The target is an ANTAR domain-containing protein from Hyphomicrobiales.

Target sequence: MKRIGCQVDTLWPVPDRWPAHADVVFCLFAGHPSLDGRTLKRSRDGTLIGIVEYESPTIVRELLEADVHAVIGKPIHPFGIMSTLTVASSRYRFECRQNSKIAKLDETLRSRRVVNNAVRLLAAERSISEEHAYQCIRRWSLEGRASMTKVADQVLACGSELSDPNFRFKPKEAL

Starting minibinder sequence: GPLRIVLAQDLDDPERAIVIHALRDADGNPYPSILDGDELVIAPLDGVEPSDEELRRLQRQGRRAAAAERARRRARAQ

This is the structural model for those sequences.
């Protein structure tokens, strides 16, 4: 039973964007003026392996700016290909997992900031403690079956209306 | 689905171009290969090496595919 298939394409010249559906790109870095490692990195959606014929300050800079996952020197040897592909692909997957963790932490920090800002605003507008304002927002969250962040977003959008003791969180109303 | 591999290069001379292509064994399984000049490097992703007979067949396929690719590059350069 076949586990892994492989489809191989060639592109000429070097693209300025990551090729669609490519899992691995082998890119020759030969010092050509049209190559921009930063541009290729910005659109990167897979494992990037650089191929070099020689080293120069220009080629080394381009490799670093493209942030390649591995480098192969010419002449190409069978010994290094499998190891290079495996290690480079593993590094790319690790990079993706780390980026996902960072994105989740950023979202959590932003959500907490929004809630804290809503607490401070509600406390100021109603002349109550921040503890009491927090309990109000928490209660609205439970009653409206909405996240604390969603309640906080509505509180921040309402401003001076918050001083009205009849104000209620409205779960369906988008502001 | 299959692993998608791309070779990107920017050379002024098509004869110096590295060619990567997917060769297929007798069962249709892909064997990615890199041809740099006359040297053919086969990279079996599952670690299964071809037999001597299959290797000779893959070498013939690879050289024909590389020649076709270099001819296309020469035509575009004109």
């Amino acid at each position: 039973m076949k586990r892994i298939g492989c489809q191989v394409d060639t592109l000429w010249p070097v693209p300025d964007r990551w090729p669609a559906h490519a899992d691995v790109v082998f890119c020759l870095f030969a010092g050509h003026p049209s190559l921009d490692g930063r541009t290729l990195k910005r659109s990167r959606d897979g494992t990037l392996i650089g191929i070099v014929e020689y080293e120069s300050p220009t080629i080394v800079r381009e490799l670093l700016e493209a942030d390649v996952h591995a480098v192969i020197g010419k002449p190409i040897h069978p010994f290094g290909i499998m190891s290079t592909l495996t290690v480079a692909s593993s590094r790319y997957r690790f990079e993706c997992r780390q980026n996902s963790k960072i994105a989740k932490l950023d979202e959590t920090l932003r959500s907490r900031r929004v809630v804290n800002n809503a607490v401070r605003l509600l406390a100021a507008e109603r002349s109550i403690s921040e503890e009491h304002a927090y309990q109000c927002i928490r209660r609205w969250s439970l009653e409206g079956r909405a996240s604390m962040t969603k309640v906080a977003d509505q509180v921040l959008a309402c401003g001076s209306e918050l001083s009205d003791p009849n104000f209620r969180f409205k779960p369906k109303e988008a502001l | 689905g299959p692993l998608r591999i791309v070779l990107a290069q920017d050379l002024d001379d098509p004869e110096r171009a590295i060619v990567i292509h997917a060769l297929r064994d007798a069962d249709g399984n892909p064997y990615p290969s890199i041809l740099d000049g006359d040297e053919l490097v086969i990279a079996p992703l599952d670690g299964v090496e071809p037999s001597d007979e299959e290797l000779r067949r893959l070498q013939r396929q690879g050289r024909r595919a590389a020649a076709a690719e270099r001819a296309r590059r020469r035509a575009r350069a004109q």

All structures and changes in binding described here are predictions, not measurements.

## Val41Pro

Binder Val41, in the fourth strand, rests against target Ile76, Pro78 and Ile81. If it becomes proline, the parent is predicted to be the better binder by far. The mutant cannot be placed reliably on the target. Proline lacks a backbone NH and restricts backbone angles, so it probably distorts the strand. Valine stays.

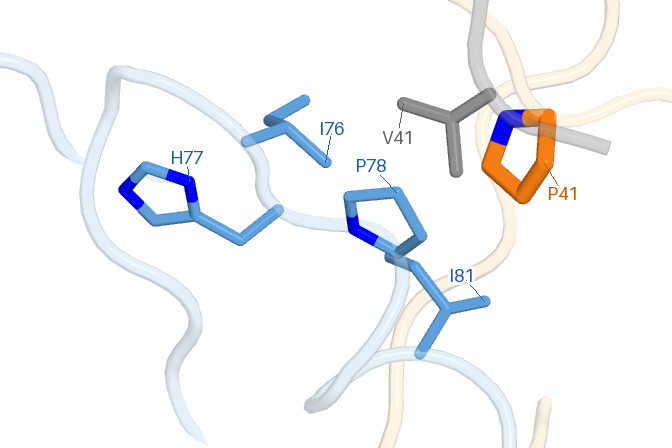
Val41Pro laid onto the parent's pose, with the old side chain gray, the new one orange and target Ile76, His77, Pro78 and Ile81 blue. Dashes in these pictures mark polar contacts in a single prediction; the text follows the consensus of the predictions, so the two can differ.

## Asp13Pro

Asp13 sits in a binder loop and has no steady contact with the target. With proline there, modelled binding ends up worse, and aspartate is kept. The mutant's position is too uncertain for contacts to explain the loss, though proline may force an unsuitable shape on the loop.

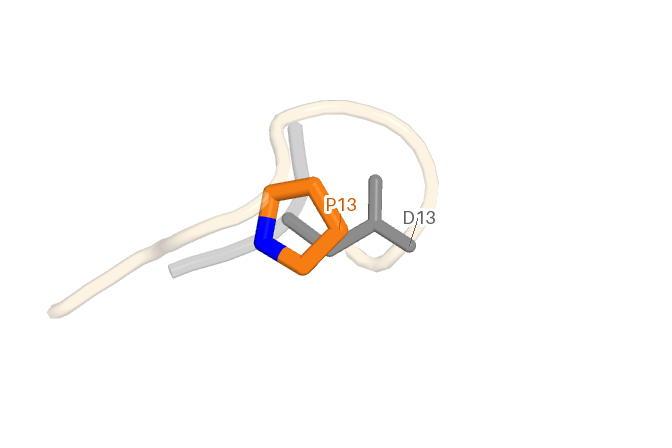
Asp13Pro, with no target residue near enough to draw.

## Arg16Asn

Binder Arg16, also in a loop, forms a salt bridge with target Glu53. According to the prediction, Arg16Asn binds worse than the parent, so it is dropped. No dependable binding arrangement emerges, but a short, neutral asparagine cannot supply the charge pairing, which may account for the loss.

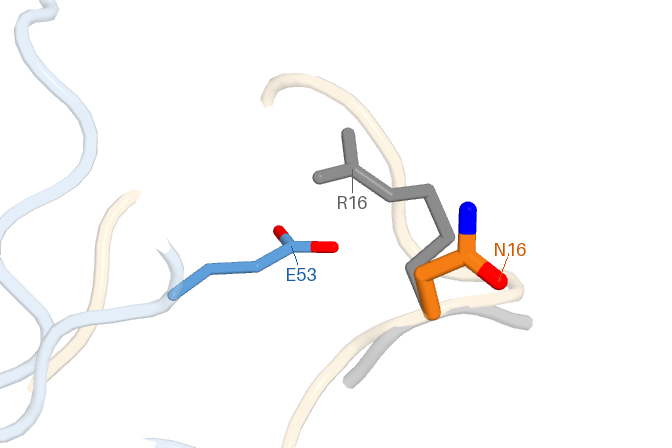
Arg16Asn beside target Glu53.

## Pro32Leu

Pro32, in the binder's third strand, touches target Cys6. Following Pro32Leu, predicted binding is greatly enhanced, and this mutant becomes the parent.

The leucine only grazes target Ile81 and Leu85, which hardly explains so large a gain. Elsewhere, binder Ile34 now meets target Ile76 and binder Val6 meets target Val25, while binder Gln9 and Asp10 lose hydrogen bonds. Removing proline probably lets the strand take a more regular shape and seat its neighbors better.

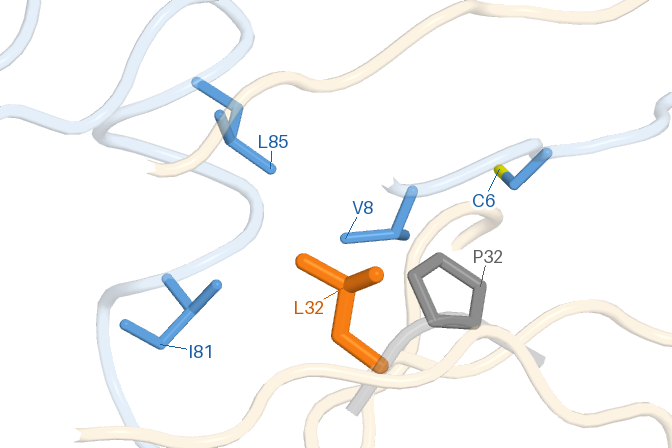
Pro32Leu with target Cys6, Val8, Ile81 and Leu85.

## Val41Tyr

In the new parent, binder Val41 lies against target Ile76 and Pro78. If tyrosine replaces it, the parent is expected to remain the better binder, so valine is retained. Tyrosine reaches the same target residues, and its large ring finds no new partner. Valine's compact, beta-branched shape may suit this strand and its nonpolar patch better.

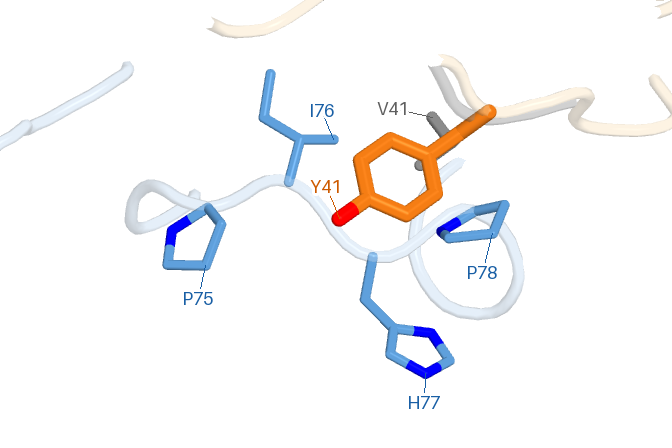
Val41Tyr with target Pro75, Ile76, His77 and Pro78.

## Val41Met

This substitution puts a flexible methionine in place of the same valine, next to target Ile76 and Pro78. The mutant ends up with weaker predicted binding and is set aside. Methionine keeps both contacts, although binder Asp10 changes hydrogen-bond partners elsewhere. Taken with proline and tyrosine, this suggests that the position depends on shape and strand preference as well as hydrophobicity.

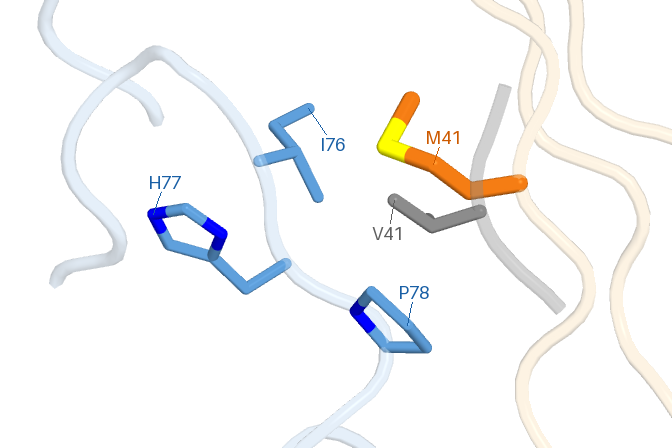
Val41Met with target Ile76, His77 and Pro78.

## Pro2His

Pro2, in the loop at the binder's N-terminus, contacts target Gly5. The prediction has Pro2His binding about as well as the parent, which is kept. Histidine still touches target Gly5, extends to Cys6 and Gln7, and hydrogen-bonds to Gln7. Near a chain end, such a bond may do little more than replace one with water.

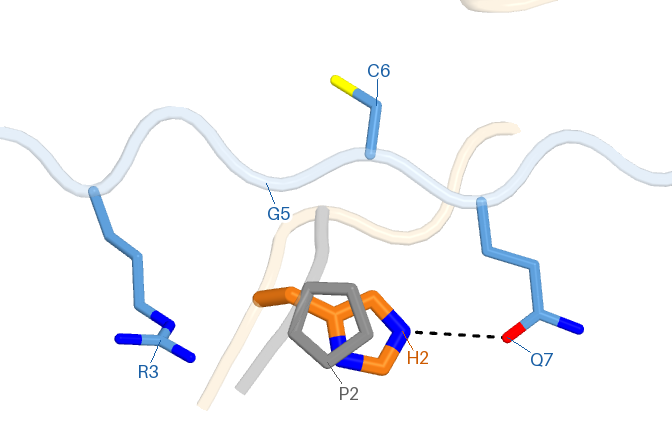
Pro2His with target Arg3, Gly5, Cys6 and Gln7.

## Leu45Phe

Leu45, in a binder loop, lightly brushes target Cys6, Met82 and Leu85. After Leu45Phe, computed binding is essentially unaltered, and leucine stays. The ring settles against target Val24 and Leu85, and binder Leu32 engages target Phe26 and Leu85, but binder Ile20 loses target Val8. The gains and the loss may cancel.

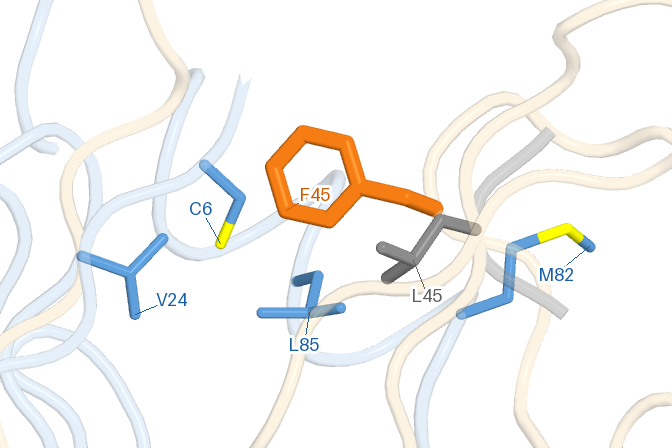
Leu45Phe with target Cys6, Val24, Met82 and Leu85.

## Leu11Asp

Binder Leu11, in the loop after the first strand, leans on target Thr10. If it becomes aspartate, the mutant is predicted to roughly match the parent, so the substitution is not carried forward. Aspartate makes no lasting contact with the target, which suggests that leucine's contact contributes little.

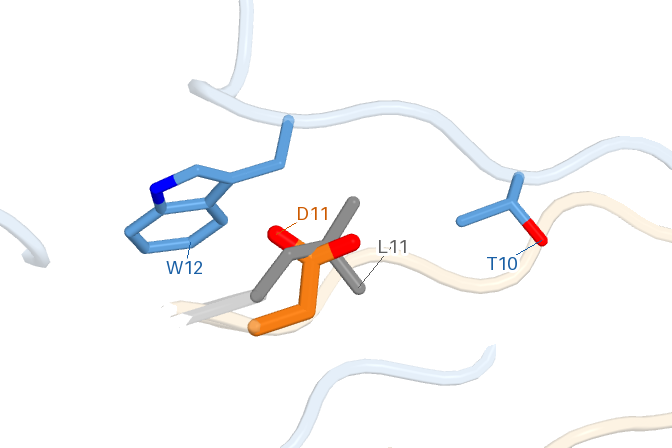
Leu11Asp with target Thr10 and Trp12.

## Pro44Met

Pro44, in the binder's fourth strand, is just within reach of target Met82. With methionine in its place, modelled binding comes out worse, and proline remains. Methionine makes the same marginal contact, and the small shifts elsewhere offer no clear explanation. Removing a proline from a strand evidently does not always help, and this one may set up the loop that follows.

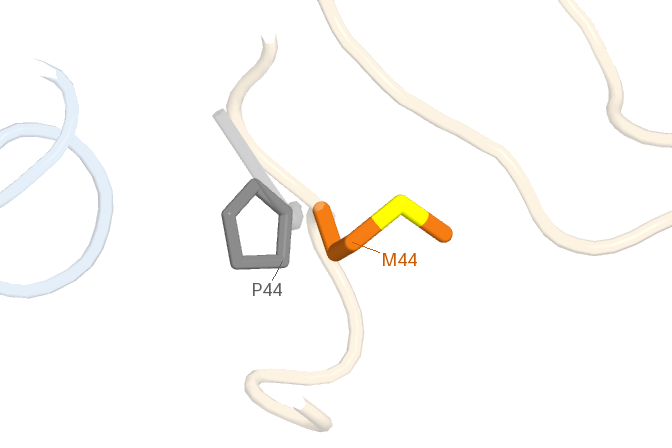
Pro44Met, with no target residue close enough to show.

## Leu11Pro

Here proline replaces binder Leu11, the loop residue touching target Thr10. According to the prediction, the mutant binds worse than the parent, and it is discarded. Proline contacts target Trp12, while binder Leu3 loses target Cys6 and binder Ile20 loses target Val8. Since aspartate is tolerated here, backbone restriction is a likelier cause than the missing leucine.

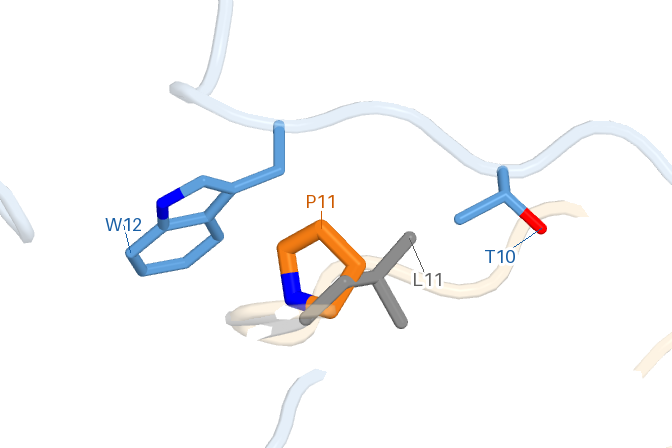
Leu11Pro with target Thr10 and Trp12.

## Ile20Arg

Ile20, in the binder's second strand, nestles against target Val8 and Phe26. Following Ile20Arg, predicted binding is sharply reduced, so isoleucine stays. Arginine still touches target Phe26 but no longer Val8. The likely cost is that a charged group must shed water to sit among nonpolar side chains, with no salt bridge in return.

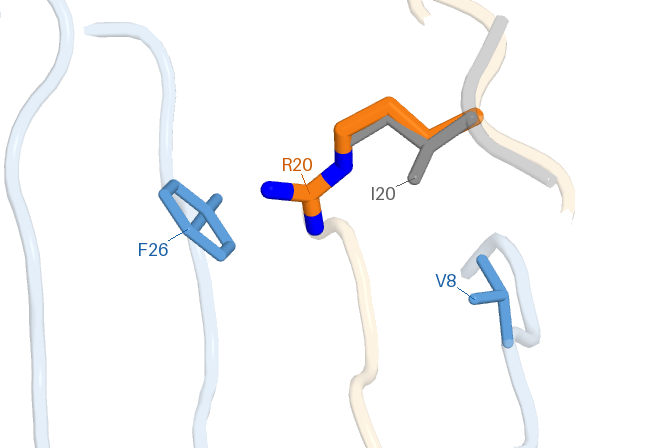
Ile20Arg with target Val8 and Phe26.

## Ile18Glu

Binder Ile18, a loop residue, contacts target Ile51 and Lys74. If glutamate takes its place, the parent is expected to bind better, and it is retained. Glutamate forms a salt bridge with target Lys74 but gives up Ile51. The charge pair apparently does not repay the lost hydrophobic contact.

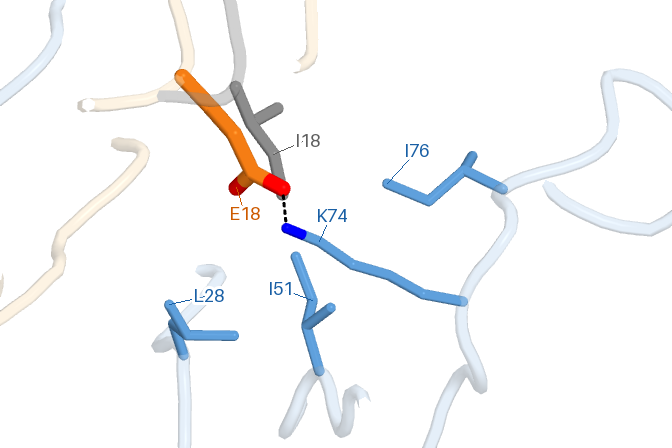
Ile18Glu with target Leu28, Ile51, Lys74 and Ile76.

## Leu11Val

Binder Leu11, still beside target Thr10, is shortened to valine. The mutant ends up binding better in the prediction and becomes the parent, with Pro32Leu retained.

Valine sits against target Trp12, and its backbone hydrogen-bonds to that residue. Binder Gln9 also regains its backbone hydrogen bond to target Leu11, though some first-strand contacts are lost. Touching the tryptophan cannot be the whole reason, because proline does so too. Valine may combine that contact with a loop shape that favors hydrogen bonding.

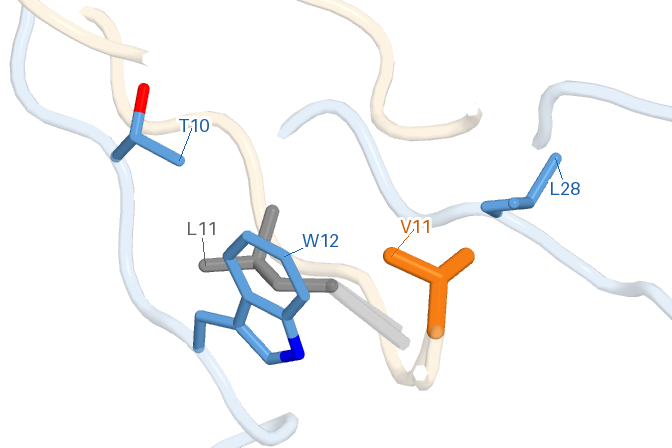
Leu11Val with target Thr10, Trp12 and Leu28.

## Asn29Phe

Asn29, in the binder's third strand, has no consistent partner on the target. Asn29Phe is computed to bind much like the parent and is not adopted. The ring lies against target Arg3, a contact that may be too peripheral to matter.

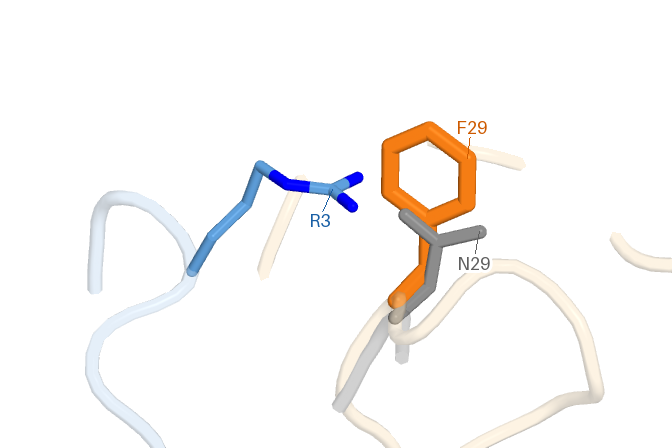
Asn29Phe beside target Arg3.

## Ala22Val

Ala22, in the binder's second strand, touches target Cys6. After Ala22Val, modelled binding is about the same, and alanine is kept. Valine holds the same contact. Binder Leu3 gains target Cys6 as binder Ile5 loses it, and binder Arg24 loses its hydrogen bond to the backbone of target Ile4. The extra bulk seems only to redistribute contacts.

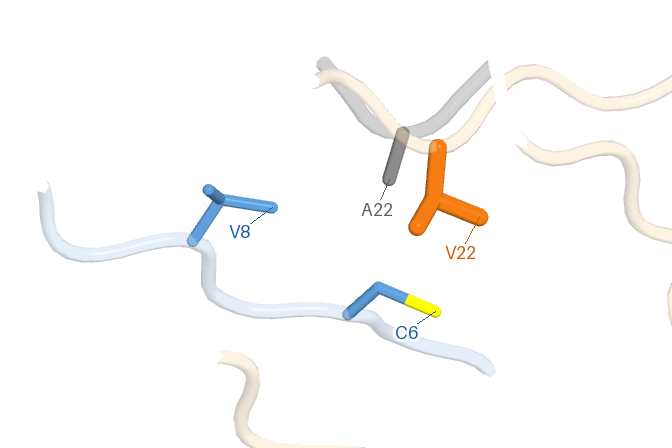
Ala22Val with target Cys6 and Val8.

## What the target wants from a binder

The best design overall carries Pro32Leu and Leu11Val and is predicted to bind far better than the start.

Final sequence: GPLRIVLAQDVDDPERAIVIHALRDADGNPYLSILDGDELVIAPLDGVEPSDEELRRLQRQGRRAAAAERARRRARAQ

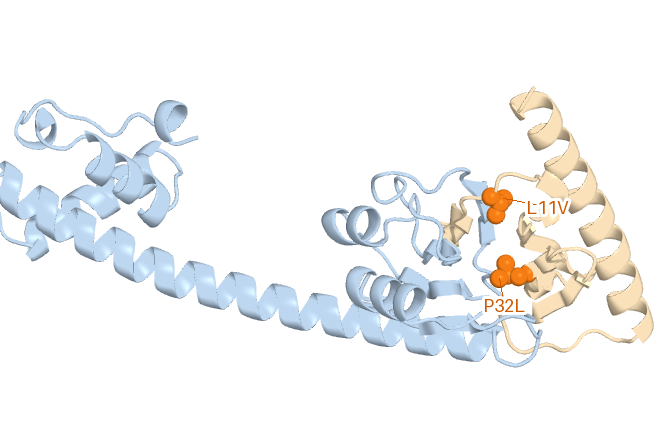
The final complex, with the target pale blue, the binder pale orange and binder Val11 and Leu32 as orange spheres.

The predictions favor a binder built around strand pairing. Binder residues Leu3 to Gln9 form backbone hydrogen bonds with two stretches of the target, Gly5 to Val14 and Asp23 to Leu28. Nonpolar side chains support this strand: binder Ile20 at target Val8, binder Ile18 at target Ile51 and Lys74, and a compact binder Val41 at target Ile76 and Pro78. Binder Asp36 adds a salt bridge to target Lys74. Leucine is strongly preferred to proline at binder position 32, and valine is the best residue tried at position 11, beside target Trp12.

On the binder, the predictions disfavor proline at positions 11, 13 and 41, larger side chains at 41, arginine at 20 and glutamate at 18. They also favor keeping Arg16 and Pro44. Added contacts at positions 2, 29 and 45 bring no predicted gain, so a suitable backbone shape and well-fitted hydrophobic side chains appear to matter more than simply touching more of the target.